The target is an HTH cro/C1-type domain-containing protein from Anaeromassilibacillus. Its binding site is a largely hydrophobic surface of helices and loops, with several charged side chains alongside.

Target sequence: MKDKVTRDLLRMCQNFRRLRRERGISLEELSKNTLVEESLLQCLEADDVPDAFDVEQFCRMCEYFQIRPSEAFQEPKEANSDRNG

Starting binder, a nanobody: QVQLVESGGGLVQAGGSLRLSCAASGFTFPVWRMEWYRQAPGKEREGVASIGILGHGTRYADSVKGRFTISRDNAKNTVYLQMNSLKPEDTAVYYCNVLVVEDGAGAEDYWGQGTQVTVSA

Computed backbone of the complex, before any changes:
Amino acid sequence: MKDKVTRDLLRMCQNFRRLRRERGISLEELSKNTLVEESLLQCLEADDVPDAFDVEQFCRMCEYFQIRPSEAFQEPKEANSDRNG
Amino acid sequence: QVQLVESGGGLVQAGGSLRLSCAASGFTFPVWRMEWYRQAPGKEREGVASIGILGHGTRYADSVKGRFTISRDNAKNTVYLQMNSLKPEDTAVYYCNVLVVEDGAGAEDYWGQGTQVTVSA
Repeated sequence: MKDKVTRDLLRMCQNFRRLRRERGISLEELSKNTLVEESLLQCLEADDVPDAFDVEQFCRMCEYFQIRPSEAFQEPKEANSDRNG
Repeated sequence: QVQLVESGGGLVQAGGSLRLSCAASGFTFPVWRMEWYRQAPGKEREGVASIGILGHGTRYADSVKGRFTISRDNAKNTVYLQMNSLKPEDTAVYYCNVLVVEDGAGAEDYWGQGTQVTVSA
């Protein structure tokens, strides 16, 4: 069984990816608006949280998407779109 | 209830070893950064070591590098400081510090009560 931190980080990645794709935001646009390097965002999209991704970047992602930290860690809702995002 | 419980301090002779623990409980969200600080009498509190959310990304003060090792166990939500080759200069109250993100407050630091480490000559 995965520990809680690993599970929460996986949920975080899934939720950020869903929000980005649902809103039609490119990784470049997301990077510019959150000041998170695009290479780090690519890791998150692949469910990989690198050491360089820190709490300040997490907070900027939440602010950009207009969600609370608790929403970033919620079990992901099934995406409403089966289309390419 | 949010709690930080530090343990492992005590009196040890120079050259000896101690292992400090700090168990974090009562937090709903992941604890991002875990750190150890220390404060000797009459001095400012100084950073000793830090570790990132997945147990990587370690950093150390120059004065302890090579002698101290920080680690964390996310299943227990606990951070450790293995202190080897202890010197009288390491005598201080050691504090754990954890960084948690909370709704409505952003990133918040929480501090333990401290544990005394005394290294005799």

All structures and binding outcomes here are computed, not measured. Numbering runs sequentially along each chain and follows no antibody scheme.

At the start, the binder's CDR1 loop reaches target Phe73 and the stretch around Val55, CDR2 meets Val5, Leu9 and Asp51, and CDR3 lies by Cys59 and Pro69. Each design is made from the best so far, called the working design.

## Design 1

Is it true that Phe29→Met leaves predicted binding unaffected?

No, predicted binding rises. In CDR1, methionine keeps the ring's contacts with target Ser70 and Phe73 and also reaches Pro69, perhaps because a flexible chain follows this surface better. The edit is carried forward.

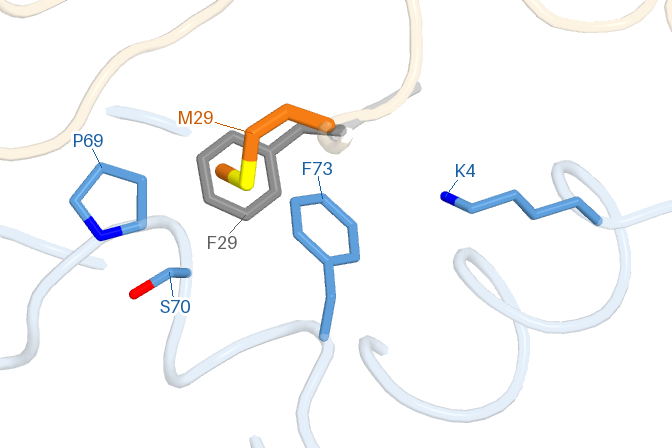
Phe29→Met, with the old side chain gray, the new one orange, and target Lys4, Pro69, Ser70 and Phe73 blue. Each close-up shows one of several predicted models, with close polar atoms joined by dashes; only those that persist from model to model count as bonds in the text.

## Design 2

What consequence does Ile53→Phe have for binding?

Modelled binding becomes much weaker, and the edit is dropped. This CDR2 position still rests against target Val5 and Leu9, but binder Thr28 loses its backbone hydrogen bond to target Lys4. The bulkier ring may shift the binder along that helix.

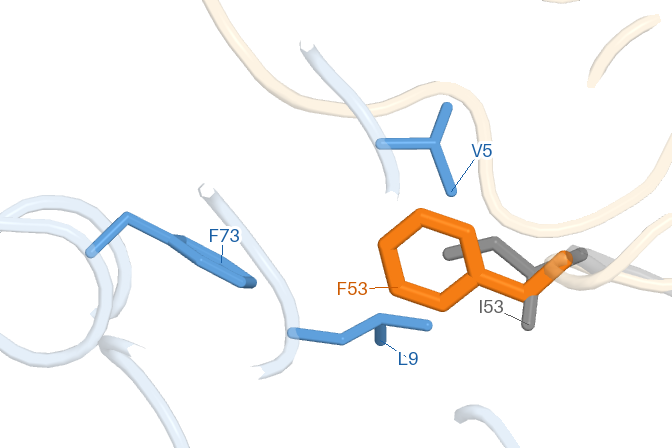
Ile53→Phe beside target Val5, Leu9 and Phe73.

## Design 3

With Leu54→Tyr and Val101→Trp, is the binder expected to retain less affinity than the working design?

Yes, far less is predicted. Leu54 in CDR2 normally touches target Leu9 and Val49, while Val101 in CDR3 meets target Phe58, Cys59 and Pro69. The variant has no reliable placement, so crowding by either ring is only a guess.

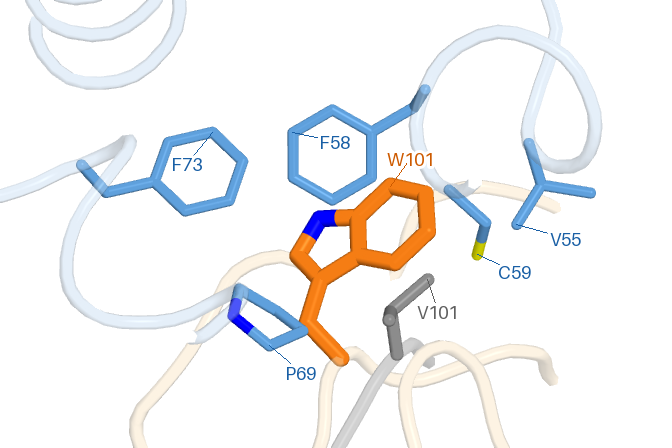
Val101→Trp among target Val55, Phe58, Cys59, Pro69 and Phe73.

## Design 4

Are Thr28→Leu and Pro30→Phe likely to make the binder stickier?

No, it is predicted to be much less sticky. In CDR1, position 30 still meets target Asp8 and Phe73, but position 28 loses its bond to target Lys4, and binder Trp32 leaves target Met12. Either edit could be displacing the loop.

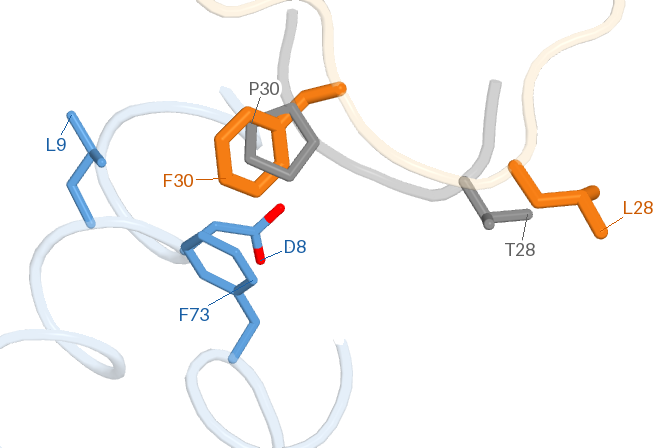
Pro30→Phe and Thr28→Leu with target Asp8, Leu9 and Phe73.

## Design 5

Could Ile53→Tyr with Asp103→Leu boost affinity?

No, computed binding falls sharply, and the bound arrangement is uncertain. Asp103 in CDR3 forms a salt bridge with target Arg68 and hydrogen bonds with Ser70, which a leucine side chain cannot do. Tyrosine may also crowd target Val5 and Leu9.

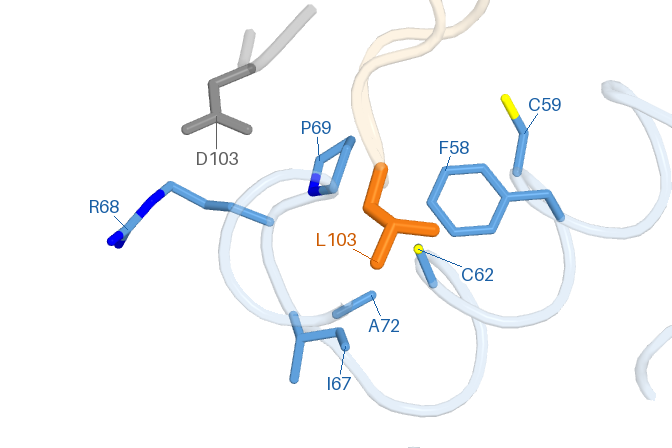
Asp103→Leu overlaid on the earlier pose, near target Cys62, Arg68 and Pro69.

## Design 6

How does a binder with Glu102→Gly, Ala105→Gly and Gly106→Ser stack up against the working design?

It is ahead in predicted binding, and all three CDR3 edits are kept. Position 102 still grazes target Pro69, while 105 now brushes target Cys59 and Pro69, and 106 brushes Cys59. Binder Trp32 gains target Leu9, though binder Leu99 and Asp103 lose packing against target Val55 and Ser70, respectively. A more flexible loop may let the binder settle differently, but no single edit can be credited.

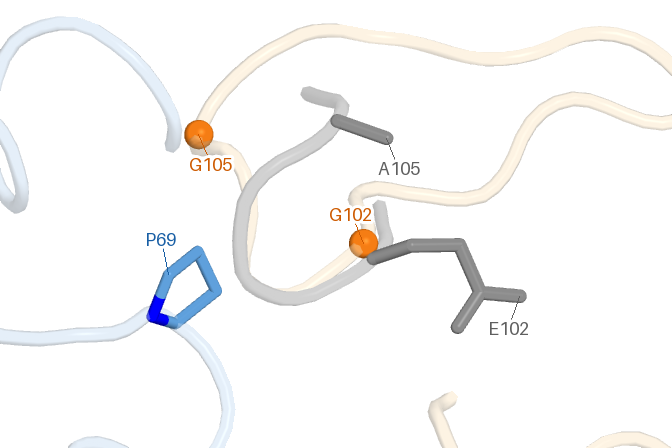
Glu102→Gly and Ala105→Gly near target Pro69.

## Design 7

Is it true that Pro30→Gly leaves modelled binding unaffected?

No, it drops steeply in the model, with no dependable pose. Glycine removes the ring that lies against target Asp8 and Phe73, and probably loosens CDR1 as well.

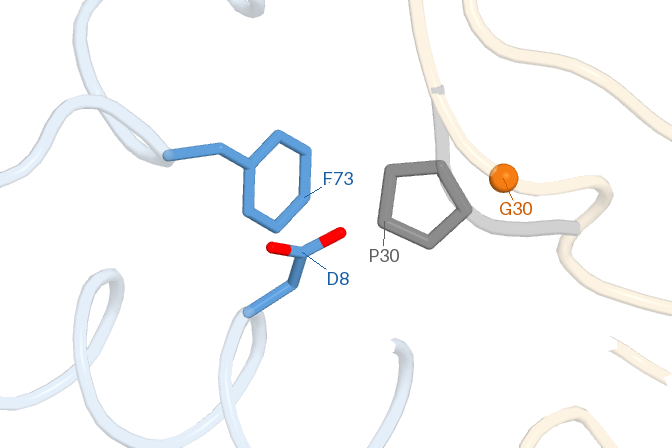
Pro30→Gly beside target Asp8 and Phe73.

## Design 8

What does Ile53→Thr do to binding?

Predicted binding becomes far weaker. The smaller, polar threonine only skims target Val5 and Leu9, suggesting that they need fuller hydrophobic cover. Binder Leu99 regains target Val55, but Trp32 loses target Leu9 and Arg33 loses its salt bridge to target Asp54.

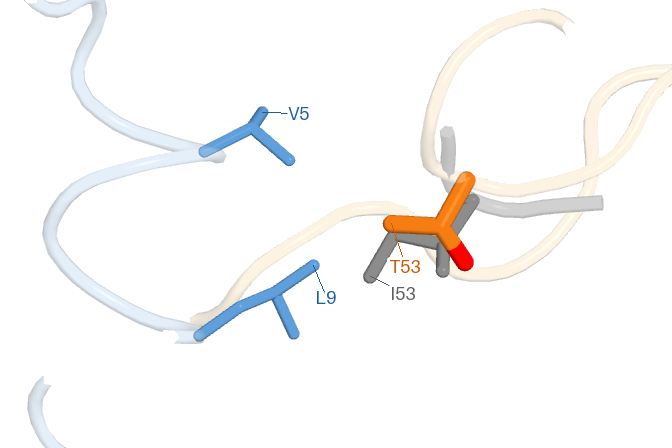
Ile53→Thr beside target Val5 and Leu9.

## Design 9

Is the Ser106→Ile variant expected to retain less affinity than the working design?

No, its computed affinity is about the same. Both side chains make only glancing contact with target Cys59, so the added hydrocarbon probably buries little surface. Serine stays.

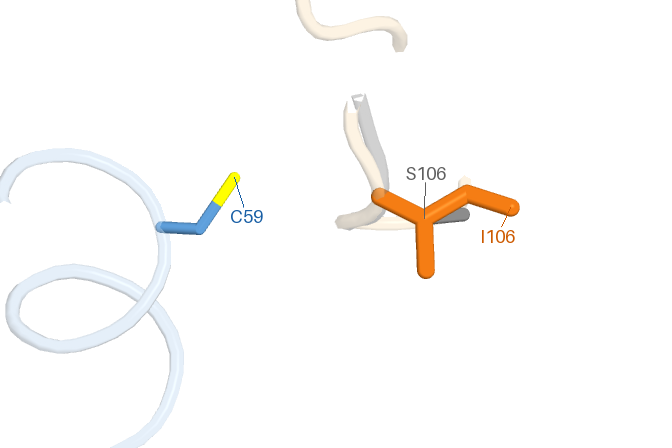
Ser106→Ile near target Cys59.

## Design 10

Are Ile53→Phe, Gly102→Leu and Gly105→Leu likely to make the binder stickier?

No, it is expected to be far less sticky. Leu105 gains packing against target Cys59, Glu63 and Pro69, and Leu102 remains peripheral, but binder Trp32 loses target Leu9. Phe53 still meets target Val5 and Leu9, yet it is harmful alone in design 2 and could account for the decline.

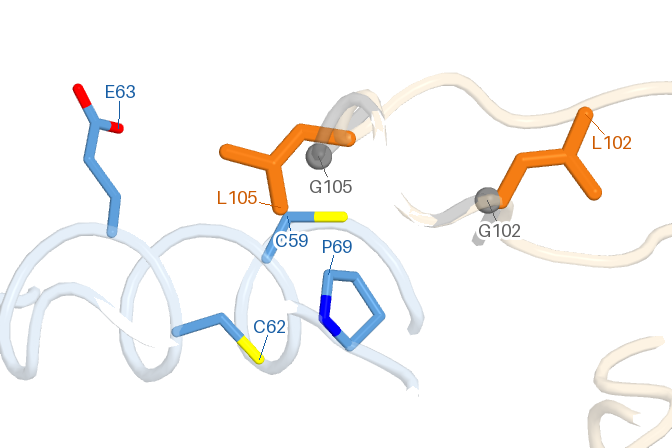
Gly105→Leu and Gly102→Leu with target Cys59, Cys62, Glu63 and Pro69.

## Design 11

Could Met29→Arg with Pro30→Tyr boost binding?

No, predicted binding is greatly reduced, and the new contacts cannot be trusted. Both original residues lean on target Phe73, where added charge or bulk may fit poorly.

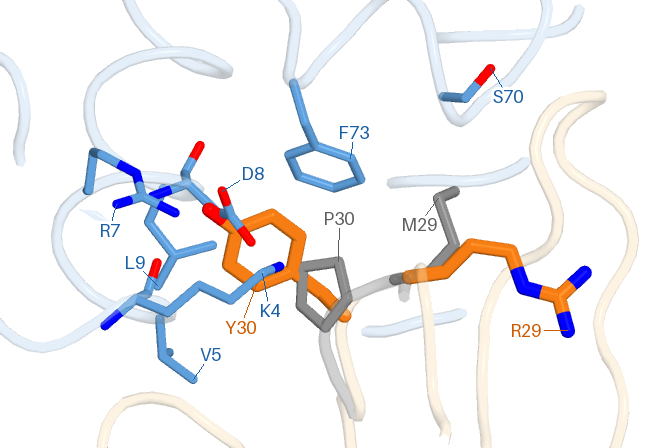
Pro30→Tyr and Met29→Arg overlaid on the earlier pose, near target Asp8, Ser70 and Phe73.

## Design 12

How does the variant with Leu99→Pro and Ala107→Phe compare with the working design?

It comes out ahead on computed binding and becomes the working design. Both CDR3 positions go from marginal contact to packing: Pro99 against target Val55, and Phe107 against target Val55, Glu56 and Cys59. Binder Arg33 adds packing and a backbone hydrogen bond with target Asp54, while Thr28 loses target Lys4 and Val101 loses target Phe58. Better coverage of this helix plausibly outweighs those losses, though the edits' shares are unknown.

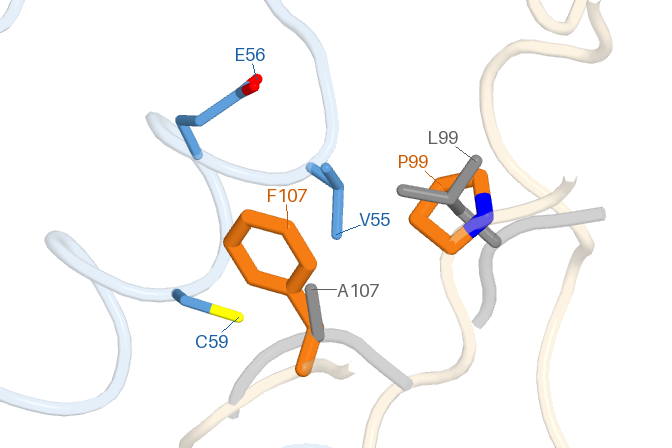
Ala107→Phe and Leu99→Pro with target Val55, Glu56 and Cys59.

## Design 13

Is it true that Pro30→Lys, Leu54→Trp and Gly105→Trp leave predicted binding unchanged?

No, a large drop is predicted, and no clear pose emerges. The edits replace compact contacts with target Asp8, Phe73 and Leu9 and add bulk near Cys59, so any of them might disturb the fit.

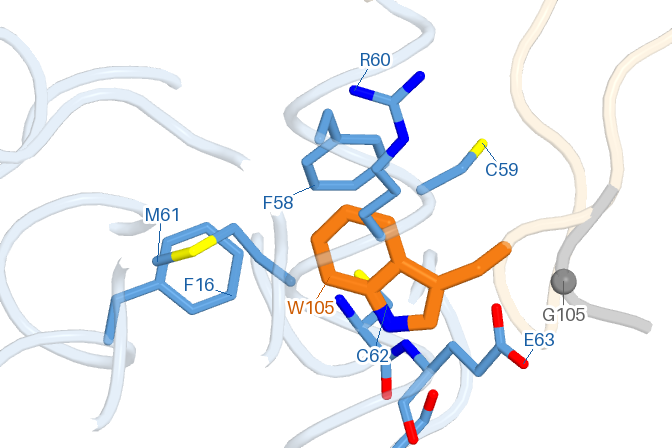
Gly105→Trp overlaid on the earlier pose, near target Phe58, Cys59, Cys62 and Glu63.

## Design 14

What consequence does Asp103→Met have for binding?

Modelled binding becomes much weaker. Methionine merely grazes target Arg68, giving up the salt bridge and the hydrogen bonds to Ser70's side chain and backbone. Binder Arg33 also loses its backbone bond to target Asp54. This lone edit suggests that a hydrophobic chain cannot replace the aspartate's polar network.

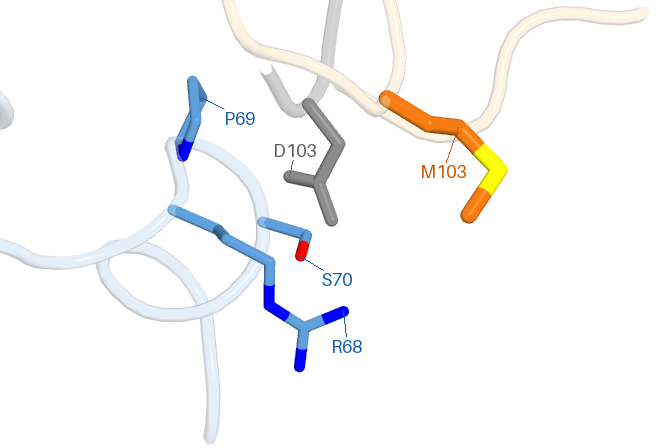
Asp103→Met beside target Arg68, Pro69 and Ser70.

## Design 15

With Ile53→Ala, Leu54→Arg and Asp103→Phe, is less affinity expected than for the working design?

Yes, far less is predicted, and the binder cannot be placed with confidence. Likely causes include reduced cover for target Val5, a charge beside Leu9 and removal of Arg68's acidic partner.

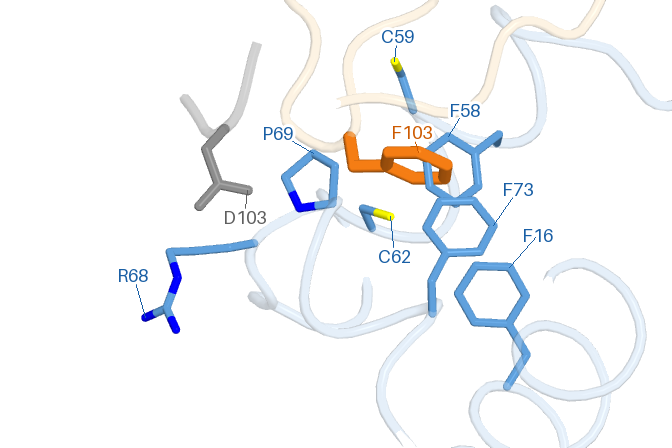
Asp103→Phe overlaid on the earlier pose, near target Phe58, Cys62, Arg68 and Pro69.

## Design 16

Are Asp103→Pro, Gly105→Ala and Ser106→Asp likely to make the binder stickier?

No, it is modelled as much less sticky, with an unresolved pose. Positions 105 and 106 touch the target only lightly beforehand, so losing Asp103's bonds to target Arg68 and Ser70 is the likelier cause, though the loop may also change shape.

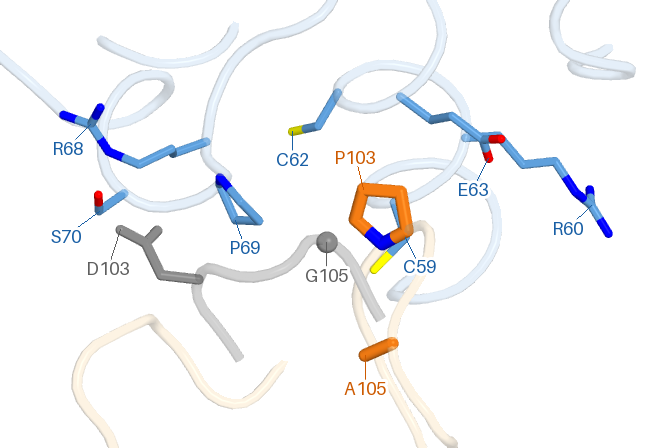
Asp103→Pro and Gly105→Ala overlaid on the earlier pose, near target Cys59, Arg68, Pro69 and Ser70.

## Design 17

Could Ile53→Val, Leu54→Asp and Ser106→Glu boost affinity?

No, computed affinity falls a long way, leaving no reliable contacts to inspect. Shortening one CDR2 side chain and charging its neighbor probably suits hydrophobic target Leu9 poorly. The effect of glutamate near target Cys59 cannot be separated out.

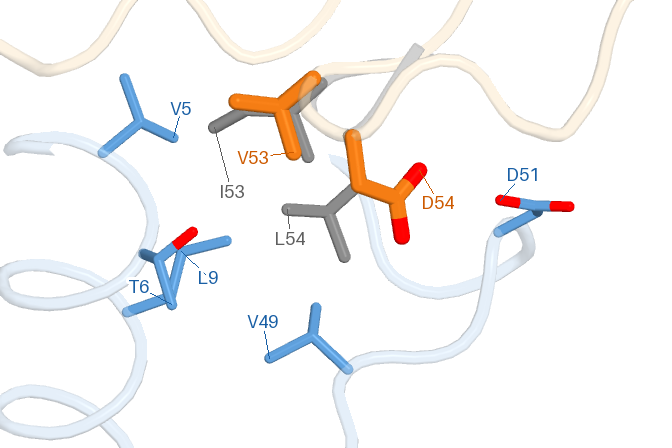
Leu54→Asp and Ile53→Val overlaid on the earlier pose, near target Val5, Leu9, Val49 and Asp51.

## Design 18

How does a binder with Pro99→Val, Asp103→Glu and Phe107→Tyr stack up against the working design?

It falls behind in predicted binding. Val99 and Tyr107 keep their predecessors' partners. Glu103 still touches target Arg68 and hydrogen-bonds to Ser70, but loses the salt bridge and the bond to Ser70's backbone, perhaps because it is too long. Design 12's contact changes at binder Thr28, Arg33 and Val101 also reverse, so the cause may be shared.

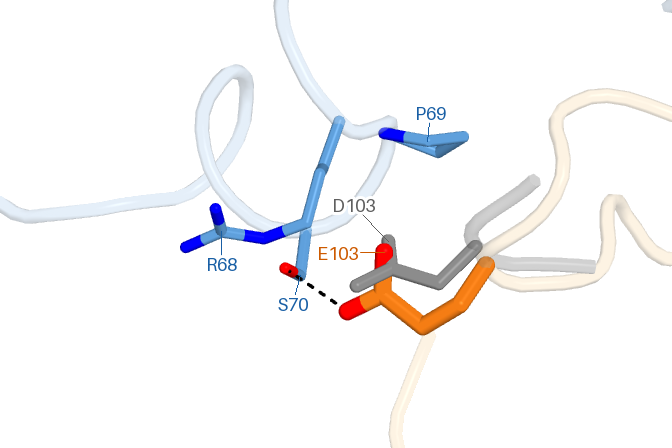
Asp103→Glu beside target Arg68, Pro69 and Ser70.

## What this target wants

Design 12 is the best overall, with a confidently modelled interface and far better predicted binding than the start. It carries Phe29→Met, Leu99→Pro, Glu102→Gly, Ala105→Gly, Gly106→Ser and Ala107→Phe.

Final sequence: QVQLVESGGGLVQAGGSLRLSCAASGFTMPVWRMEWYRQAPGKEREGVASIGILGHGTRYADSVKGRFTISRDNAKNTVYLQMNSLKPEDTAVYYCNVPVVGDGGSFEDYWGQGTQVTVSA

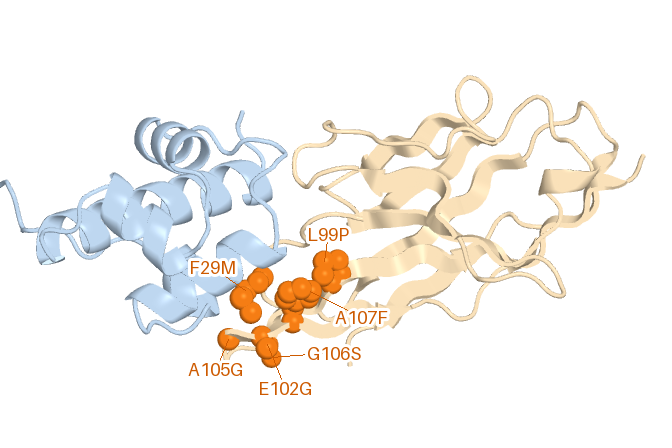
The final complex, with the target pale blue, the binder pale orange and side chains that differ from the start as orange spheres.

The predictions favor closely fitted hydrophobic side chains: Met29 and Pro30 against target Phe73, Ile53 against target Val5 and Leu9, and Pro99 paired with Phe107 around target Val55. They also favor aspartate at 103 for target Arg68 and Ser70 and, as a group, small residues at 102, 105 and 106, although 106 tolerates isoleucine.

Binder Trp32 spans the hydrophobic center, Arg33 pairs with target Asp54 and Glu56, and binder His56 and Gly57 bond to target Asp51, but no edit tests these. Binder Leu54 and Val101 add nonpolar packing and are changed only alongside other edits.

The predictions argue against an aromatic or small polar residue at 53, against giving up proline at 30, and against trading Asp103's charge for hydrophobic bulk.